Substitutions in a nanobody designed against PilZ

The target was the pilus assembly protein PilZ from Rhizobium sp. Root1220, possibly a single domain of it: MEARQTPRRRTFIGGKILLNGGASVFDCTVKDLSTGGARLSLDGALAVPSEFELLLSDGRMFHCAVKWRRLNTLGVSTLPKEGS

The starting design was a 126-residue nanobody: QVQLVESGGGSVQAGGSLRLSCAASGNIDSNYVMGWFRQAPGKEREGVAALLLSVNLPYYADSVKGRFTVSLDNAKNTVYLQMNSLKPEDTALYYCAATRFRSGIDLSETSEYDYWGQGTQVTVSA

Predicted complex (target, then binder):
Amino acid sequence: MEARQTPRRRTFIGGKILLNGGASVFDCTVKDLSTGGARLSLDGALAVPSEFELLLSDGRMFHCAVKWRRLNTLGVSTLPKEGS
Amino acid sequence: QVQLVESGGGSVQAGGSLRLSCAASGNIDSNYVMGWFRQAPGKEREGVAALLLSVNLPYYADSVKGRFTVSLDNAKNTVYLQMNSLKPEDTALYYCAATRFRSGIDLSETSEYDYWGQGTQVTVSA
């Protein structure tokens, strides 16, 4: 049995948090991305509403709901918006 | 230094279409936002549409969604505003604007934008 040779891969993909119908846009970094969740890093995480849209730099789009927050980090659930 | 030149304004009957162009020159790159604003007589300048160039992401004000489309021609450094199903209430002086993207930007706010064109008039008659 091959043991895992590397640590669990983390995704450091750029993203944009879209608020107010897309009028307000914040940069973030996706630290971890799984099937139904993500960990996001950004300045001002405490001010982000409990639901928002997330656009990744590779074009994937998610509807997100905040599960927990820290000063500069959000844990969110994700629901893909298109053919993901 | 960025310079913006609008064109394509004119007069049209309600239900008609116009395409506005904003040619950008100078130190502009994909880290910029290009926006469209309009100002009717006696009213405040309001955001109409914008495009985040780095991800080609459009924004539209609710009053124009489904009727207006913003797009980019990279080869010409030109952003277009296709305006369909025009109404008399769309009559205004239309401005192109640009600024570097920054996290937390409000794409609809005039104060966010550093560079402005001189405007092009759109008149829609009943």
């Amino acid at each position: 049995m091959e043991a895992r040779q590397t640590p669990r891969r983390r995704t450091f993909i750029g993203g944009k948090i879209l608020l107010n119908g897309g009028a307000s846009v914040f940069d973030c970094t996706v630290k971890d991305l799984s099937t139904g969740g993500a960990r996001l890093s950004l300045d001002g995480a405490l001010a982000v509403p409990s639901e928002f849209e997330l656009l990744l730099s590779d074009g994937r789009m998610f509807h997100c709901a905040v599960k927990w927050r820290r000063l500069n980090t959000l844990g969110v659930s994700t629901l893909p918006k298109e053919g993901s | 230094q960025v310079q913006l030149v609008e064109s394509g304004g004119g007069s049209v009957q309600a239900g008609g279409s116009l395409r506005l162009s904003c040619a950008a020159s100078g130190n502009i790159d994909s880290n910029y936002v290009m926006g469209w604003f309009r100002q009717a007589p006696g009213k405040e300048r309001e955001g109409v549409a914008a495009l985040l160039l780095s991800v080609n992401l459009p924004y539209y004000a609710d009053s124009v969604k489904g009727r207006f489309t913003v797009s980019l021609d990279n080869a010409k450094n030109t952003v277009y505003l296709q305006m369909n199903s025009l109404k008399p209430e769309d009559t205004a002086l239309y401005y192109c604007a640009a600024t570097r993207f920054r996290s937390g930007i409000d794409l609809s706010e005039t104060s966010e934008y550093d560079y402005w064109g001189q405007g092009t008039q759109v008149t829609v008659s009943a």

The site centered on the target's strand from Ala23 to Asp27, with Lys16, Leu18, Leu55 and the Gly21–Gly22 loop nearby. The nanobody's CDR3 ran along that strand, making backbone hydrogen bonds from Gly104 and Ile105 to target Val25, and from Leu107 to target Ala23. CDR2 added packing through Leu52, Val55, Leu57 and Tyr59. Numbering is sequential along each chain, rather than by an antibody scheme.

All structures and changes in binding were computed from modelled interfaces, and none was measured. Each trial altered the working design, the best nanobody up to that point, and was compared with it.

1. Phe101→Asn, in CDR3, made predicted affinity far lower. The phenyl ring had lain against target Lys16, Val25 and Asp27, and without it no reliable complex emerged. A small polar amide probably could not cover the valine and the lysine's hydrocarbon stem as the ring had.

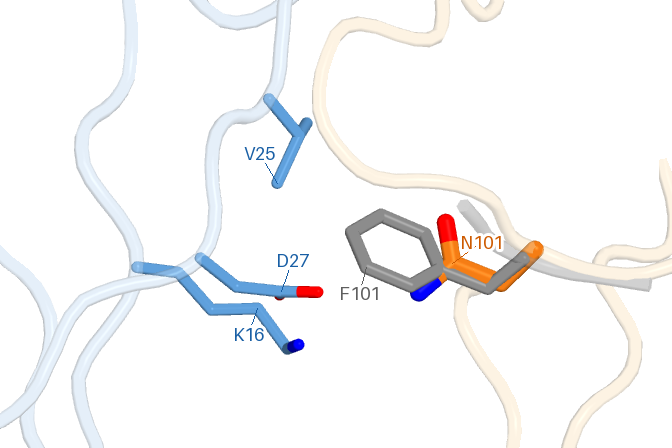
Phe101→Asn near target Lys16, Val25 and Asp27, with the old side chain gray, the new one orange and target residues blue. Throughout, dashed lines are the polar contacts of just the one model drawn; some don't hold up in repeat predictions, and the text doesn't count them.

2. Leu52→Ala, in CDR2, was expected to hurt. Leucine had reached target Lys16 and Val25, whereas alanine kept no consistent contact. Its methyl group was apparently too short to fill that space.

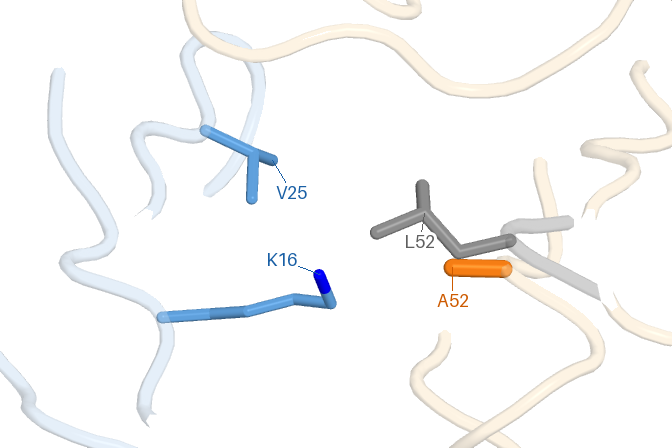
Leu52→Ala beside target Lys16 and Val25.

3. With Ser103→Asn in CDR3, predicted affinity was lower. Like serine, asparagine packed against target Phe26 and Asp27 and hydrogen-bonded to the Asp27 backbone. Nanobody Phe101, however, lost touch with target Lys16. The larger side chain may have nudged the loop, though the contacts left the cause uncertain.

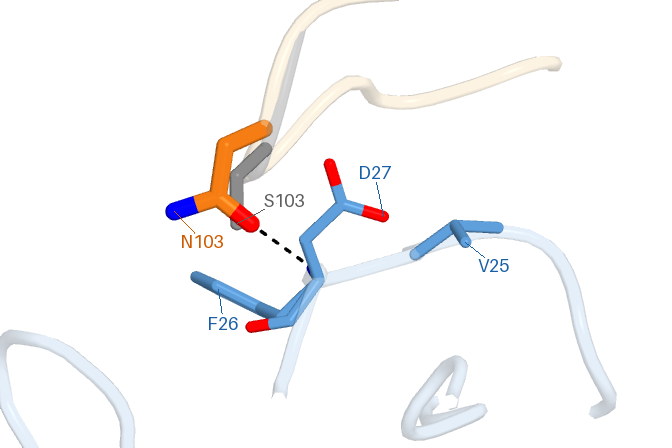
Ser103→Asn alongside target Val25, Phe26 and Asp27.

4. Leu57→Val/Ser103→Asn was expected to hurt badly. Leu57 had rested on a hydrophobic patch formed by target Leu18 and Leu55, and the variant could not be placed with confidence. Since Asn103 alone had cost less, the shorter reach of valine probably added to the loss.

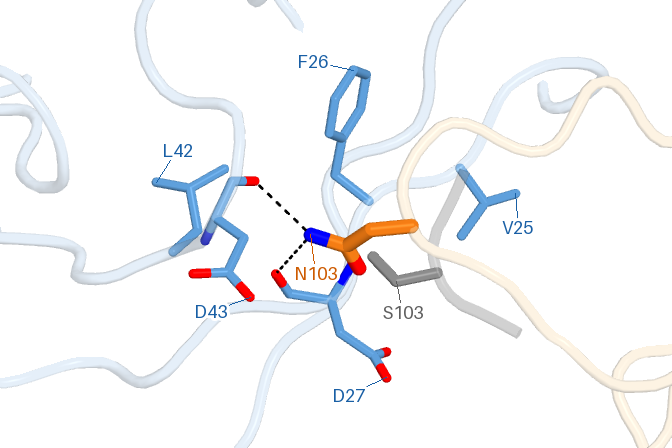
Ser103→Asn with target Val25, Phe26, Asp27, Leu42 and Asp43.

5. Gly104→Ile/Ser108→Met, both in CDR3, gave much lower predicted affinity and no dependable binding geometry. Gly104 had paired its backbone with target Val25, while Ser108 only grazed target Ala23. A branched side chain could have crowded the close approach of the two backbones, but the substitutions were not separated.

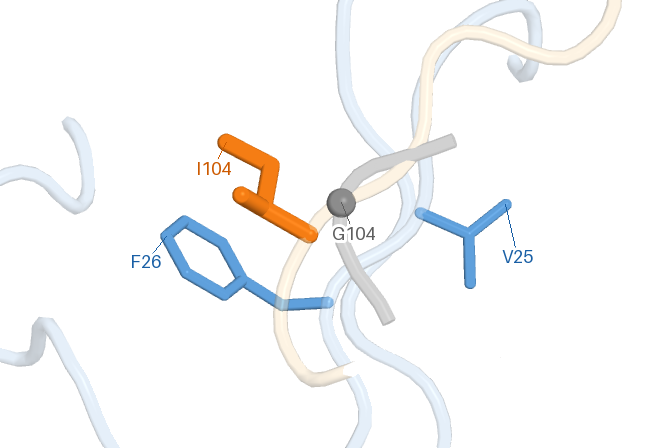
Gly104→Ile next to target Val25 and Phe26.

6. For Ile105→Phe/Asp106→Trp, predicted affinity was again far lower. Ile105 had hydrogen-bonded to the target Val25 backbone, and Asp106 had brushed target Ala23 and Ser24. No convincing pose remained, perhaps because adjacent aromatic rings were hard to accommodate in the paired stretch of CDR3.

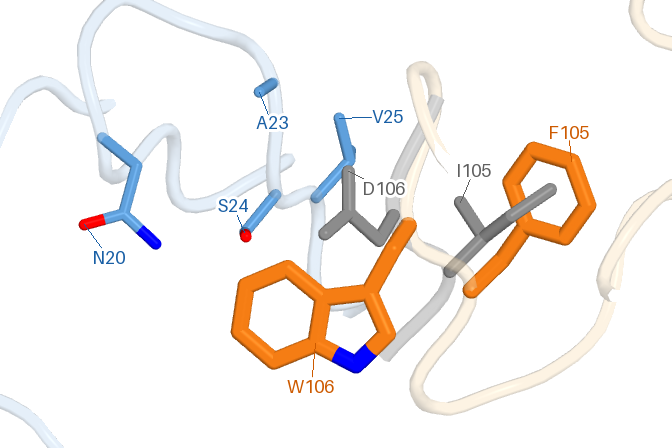
Ile105→Phe/Asp106→Trp, superposed on the earlier design's pose, near target Asn20, Ala23, Ser24 and Val25.

7. Ile105→Trp/Leu107→Ile was expected to hurt severely, and its placement on the target was uncertain. Both original residues had made backbone hydrogen bonds to the target strand, and Leu107 had also covered target Ala23 and Val25. The bulky indole or the branch closer to the backbone at 107 might have disturbed that fit.

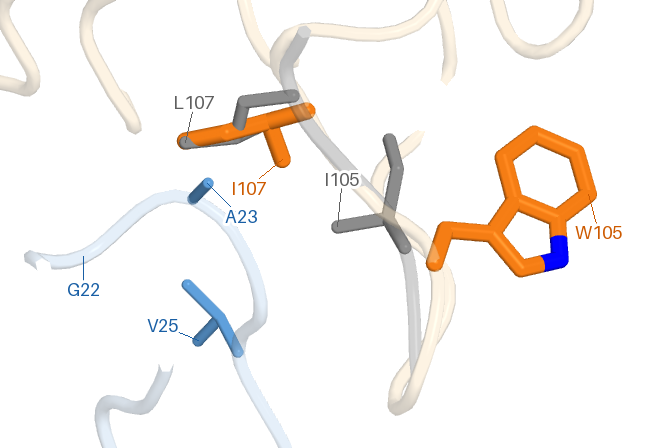
Ile105→Trp/Leu107→Ile by target Gly22, Ala23 and Val25.

8. Arg102→Ser/Ser103→Glu left predicted affinity much lower, with no trustworthy complex. Arg102 had only skimmed target Val25, but Ser103 had sat directly against target Asp27. Removing a positive charge while adding a carboxylate beside that aspartate plausibly created repulsion, although neither change was tried alone.

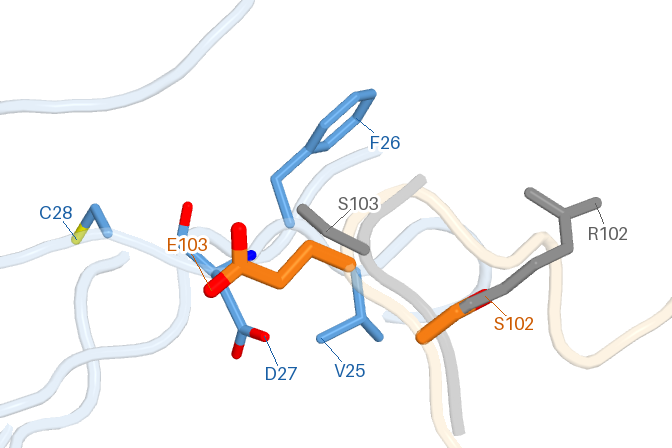
Arg102→Ser/Ser103→Glu, overlaid on the earlier design's pose, with target Val25 through Cys28.

9. Leu52→Ile/Ser103→Asn was expected to hurt. Isoleucine preserved the packing on target Lys16 and Val25, and asparagine kept serine's contacts, but nanobody Phe101 again lost target Lys16. This resembled Asn103 alone, suggesting that isoleucine neither rescued the design nor added much harm.

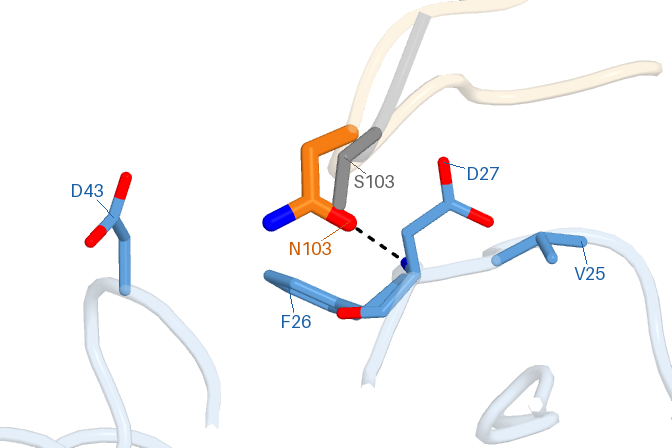
Ser103→Asn near target Val25, Phe26, Asp27 and Asp43.

10. With Phe101→Tyr, predicted affinity was higher. The ring still packed on target Val25 and Asp27, and the residue gained a hydrogen bond to Asp27, though the target Lys16 contact dropped out of this model. Tyrosine's hydroxyl is a good donor for a carboxylate, which likely explained the gain. This variant became the working design.

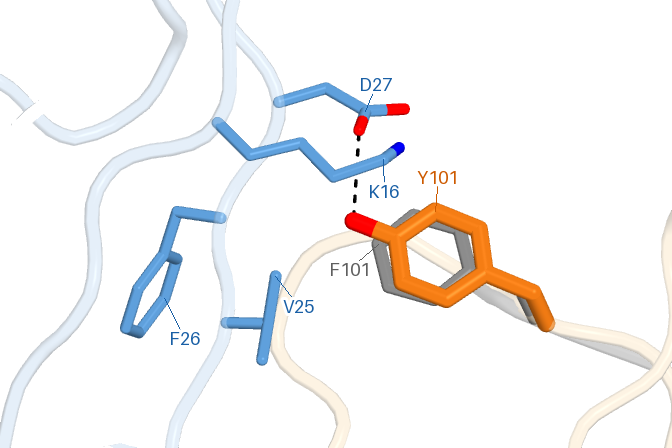
Phe101→Tyr among target Lys16, Val25, Phe26 and Asp27.

11. Leu57→Phe/Ser103→Arg was expected to hurt greatly. Leucine's packing on target Leu18 and Leu55 and serine's hydrogen bond to the target Asp27 backbone gave way to an unreliable pose. Arginine might have seemed a natural partner for aspartate, but either enlarged side chain could have been too big for its place.

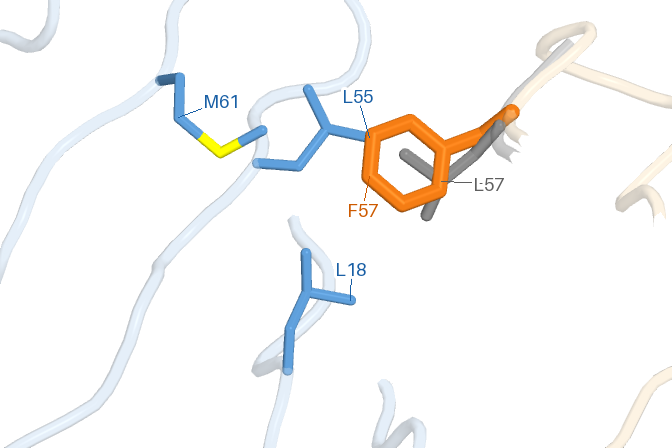
Leu57→Phe, placed on the earlier design's pose, facing target Leu18, Leu55 and Met61.

12. Predicted affinity was far lower for Gly104→Tyr/Asp106→Val. Tyrosine spread over target Ser24, Val25 and Phe26, but glycine's backbone hydrogen bond to Val25 disappeared. Val106 remained peripheral, and nanobody Ser103 now bonded to target Asp27 through its own backbone. The new packing seemingly failed to make up for disturbed strand pairing, though valine may have shared the blame.

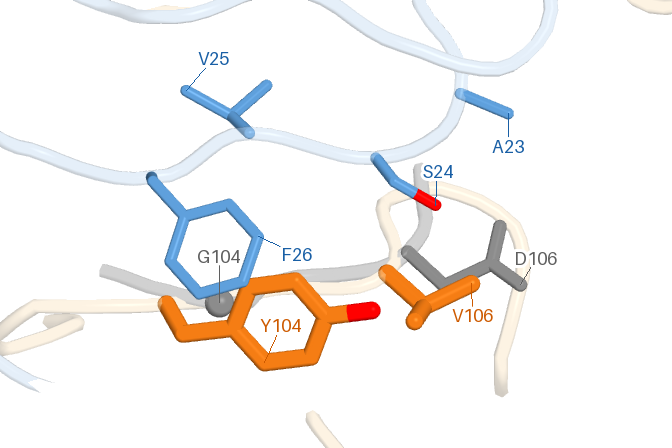
Gly104→Tyr/Asp106→Val along target Ala23 through Phe26.

13. Ile105→Lys was expected to hurt. In the working design, isoleucine both packed on target Val25 and paired with its backbone, whereas lysine made only glancing contact. Nanobody Leu107 also lost its packing on that valine. New contacts from nanobody Tyr59 to target Gly21 and from Tyr101 to the target Val25 backbone did not compensate. A branched hydrophobic residue probably suited this strand better than a flexible, charged one.

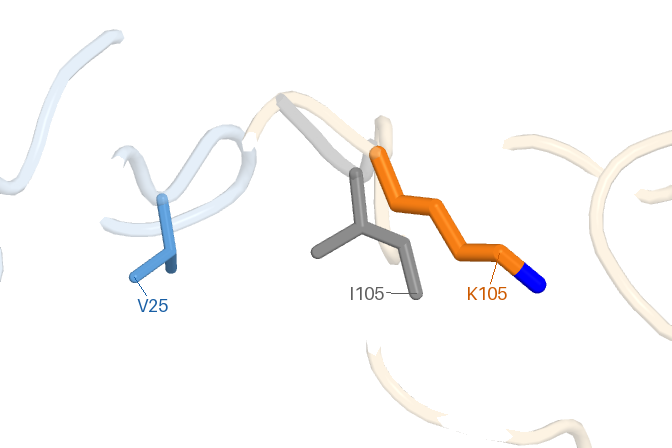
Ile105→Lys beside target Val25.

14. Leu57→Lys/Ser103→Tyr made predicted affinity much lower and left the binding mode unresolved. It put a charge where leucine had met target Leu18 and Leu55, and a large ring where serine had fitted against target Asp27. Either mismatch could have been responsible.

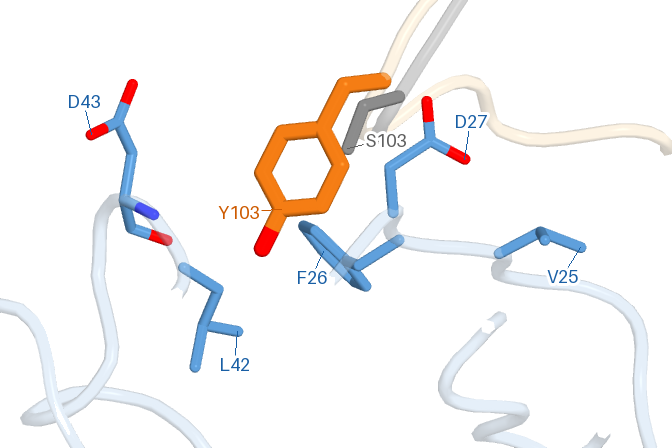
Ser103→Tyr, superposed on the earlier design's pose, near target Val25, Phe26, Asp27, Leu42 and Asp43.

15. Tyr101→Leu/Asp106→Gly was expected to hurt considerably, and no credible pose was found. Leucine lacked both the ring that had covered target Val25 and a donor for target Asp27. Asp106 had made little contact, but glycine there may also have loosened the loop.

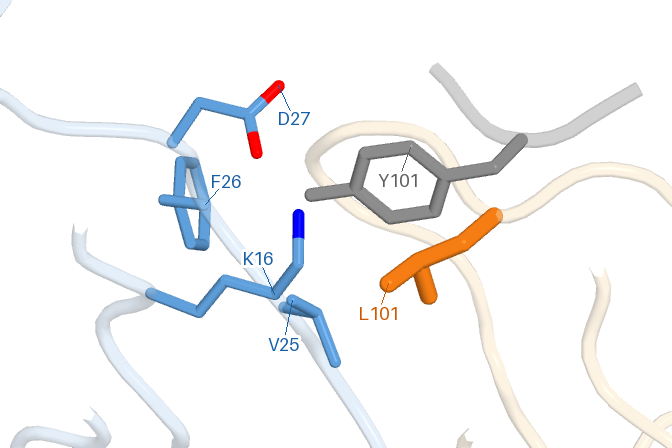
Tyr101→Leu with target Lys16, Val25, Phe26 and Asp27.

16. Arg102→Lys left predicted affinity essentially unchanged. Both residues were positively charged and only grazed target Val25, consistent with a position at the margin of the interface. The working design kept arginine.

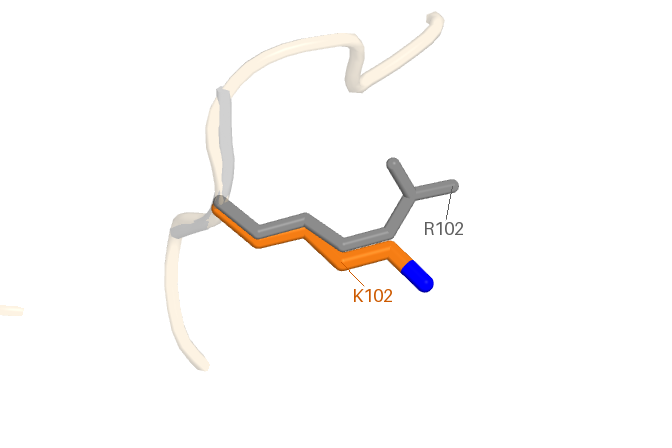
Arg102→Lys, with no target residue near enough to be drawn.

17. Asp106→Asn/Glu112→Asp, both in CDR3, was expected to help. Asn106 lightly touched target Ser24 as well as Ala23, position 112 had no stable target contact before or after, and nanobody Tyr59 gained packing on target Gly21. These small shifts did not clearly explain the gain, and neither substitution could be credited alone. Both joined Tyr101 in the working design.

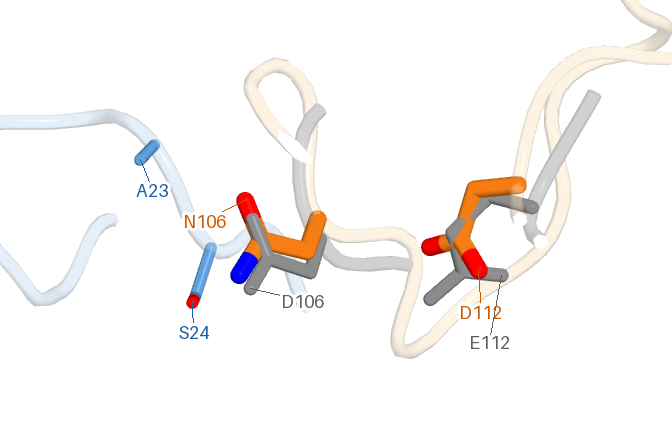
Asp106→Asn/Glu112→Asp, with target Ala23 and Ser24.

18. With Arg102→Val/Ser108→Trp, predicted affinity was far lower. Val102 stayed marginal, while tryptophan, unlike serine, packed on target Ala23 and hydrogen-bonded to the target Gly21 backbone. Nanobody Asn106 gained packing and a hydrogen bond at Ala23, and Tyr59 shifted from Ala23 toward target Leu18. Leu107, however, lost both its backbone bond and its packing with target Ala23. The indole may have displaced this end of CDR3, though the loss of arginine could also have mattered.

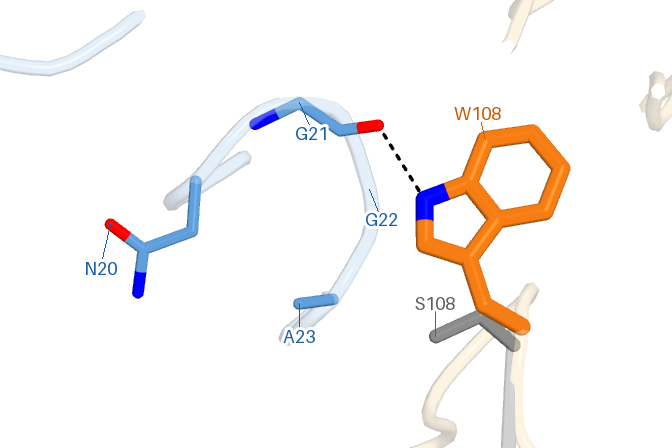
Ser108→Trp against target Asn20 through Ala23.

The best design overall came from trial 17 and carried Phe101→Tyr/Asp106→Asn/Glu112→Asp. Its predicted affinity was much higher than that of the starting design, and its interface, in which Tyr101 again reached target Lys16, was modelled with moderate confidence.

Its sequence was: QVQLVESGGGSVQAGGSLRLSCAASGNIDSNYVMGWFRQAPGKEREGVAALLLSVNLPYYADSVKGRFTVSLDNAKNTVYLQMNSLKPEDTALYYCAATRYRSGINLSETSDYDYWGQGTQVTVSA

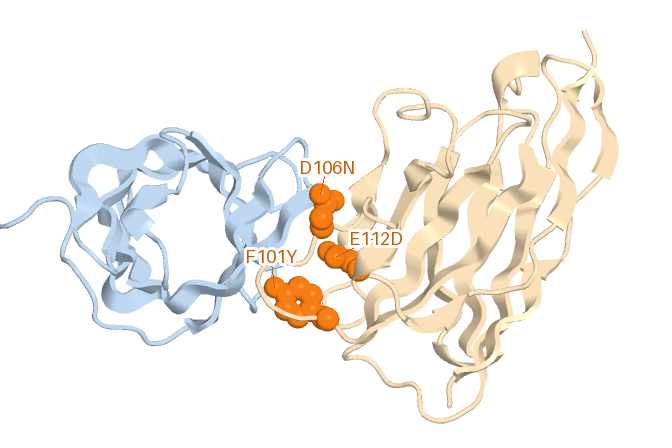
The final complex, with the target pale blue, the nanobody pale orange and the side chains that differ from the start as orange spheres.

Against this target, the predictions favored a CDR3 whose backbone paired with the Ala23–Asp27 strand, using glycine at 104 and the aliphatic Ile105 and Leu107 over target Val25. They favored an aromatic ring at nanobody position 101, preferably tyrosine to bond with target Asp27, and a small serine at 103. In CDR2, position 52 appeared to need a leucine-sized hydrophobe to reach target Lys16. Val55, Leu57 and Tyr59 completed the surface over target Leu55, Leu18 and the glycine loop, although Leu57 was only changed in pairs and the other two were never varied. At the margins, lysine was tolerated at 102, and Asn106 with Asp112 was favored as a pair. The models argued against losing the ring at 101, shortening 52, putting lysine at 105 or crowding positions 103 through 108, since added side-chain contacts did not pay when backbone pairing was lost.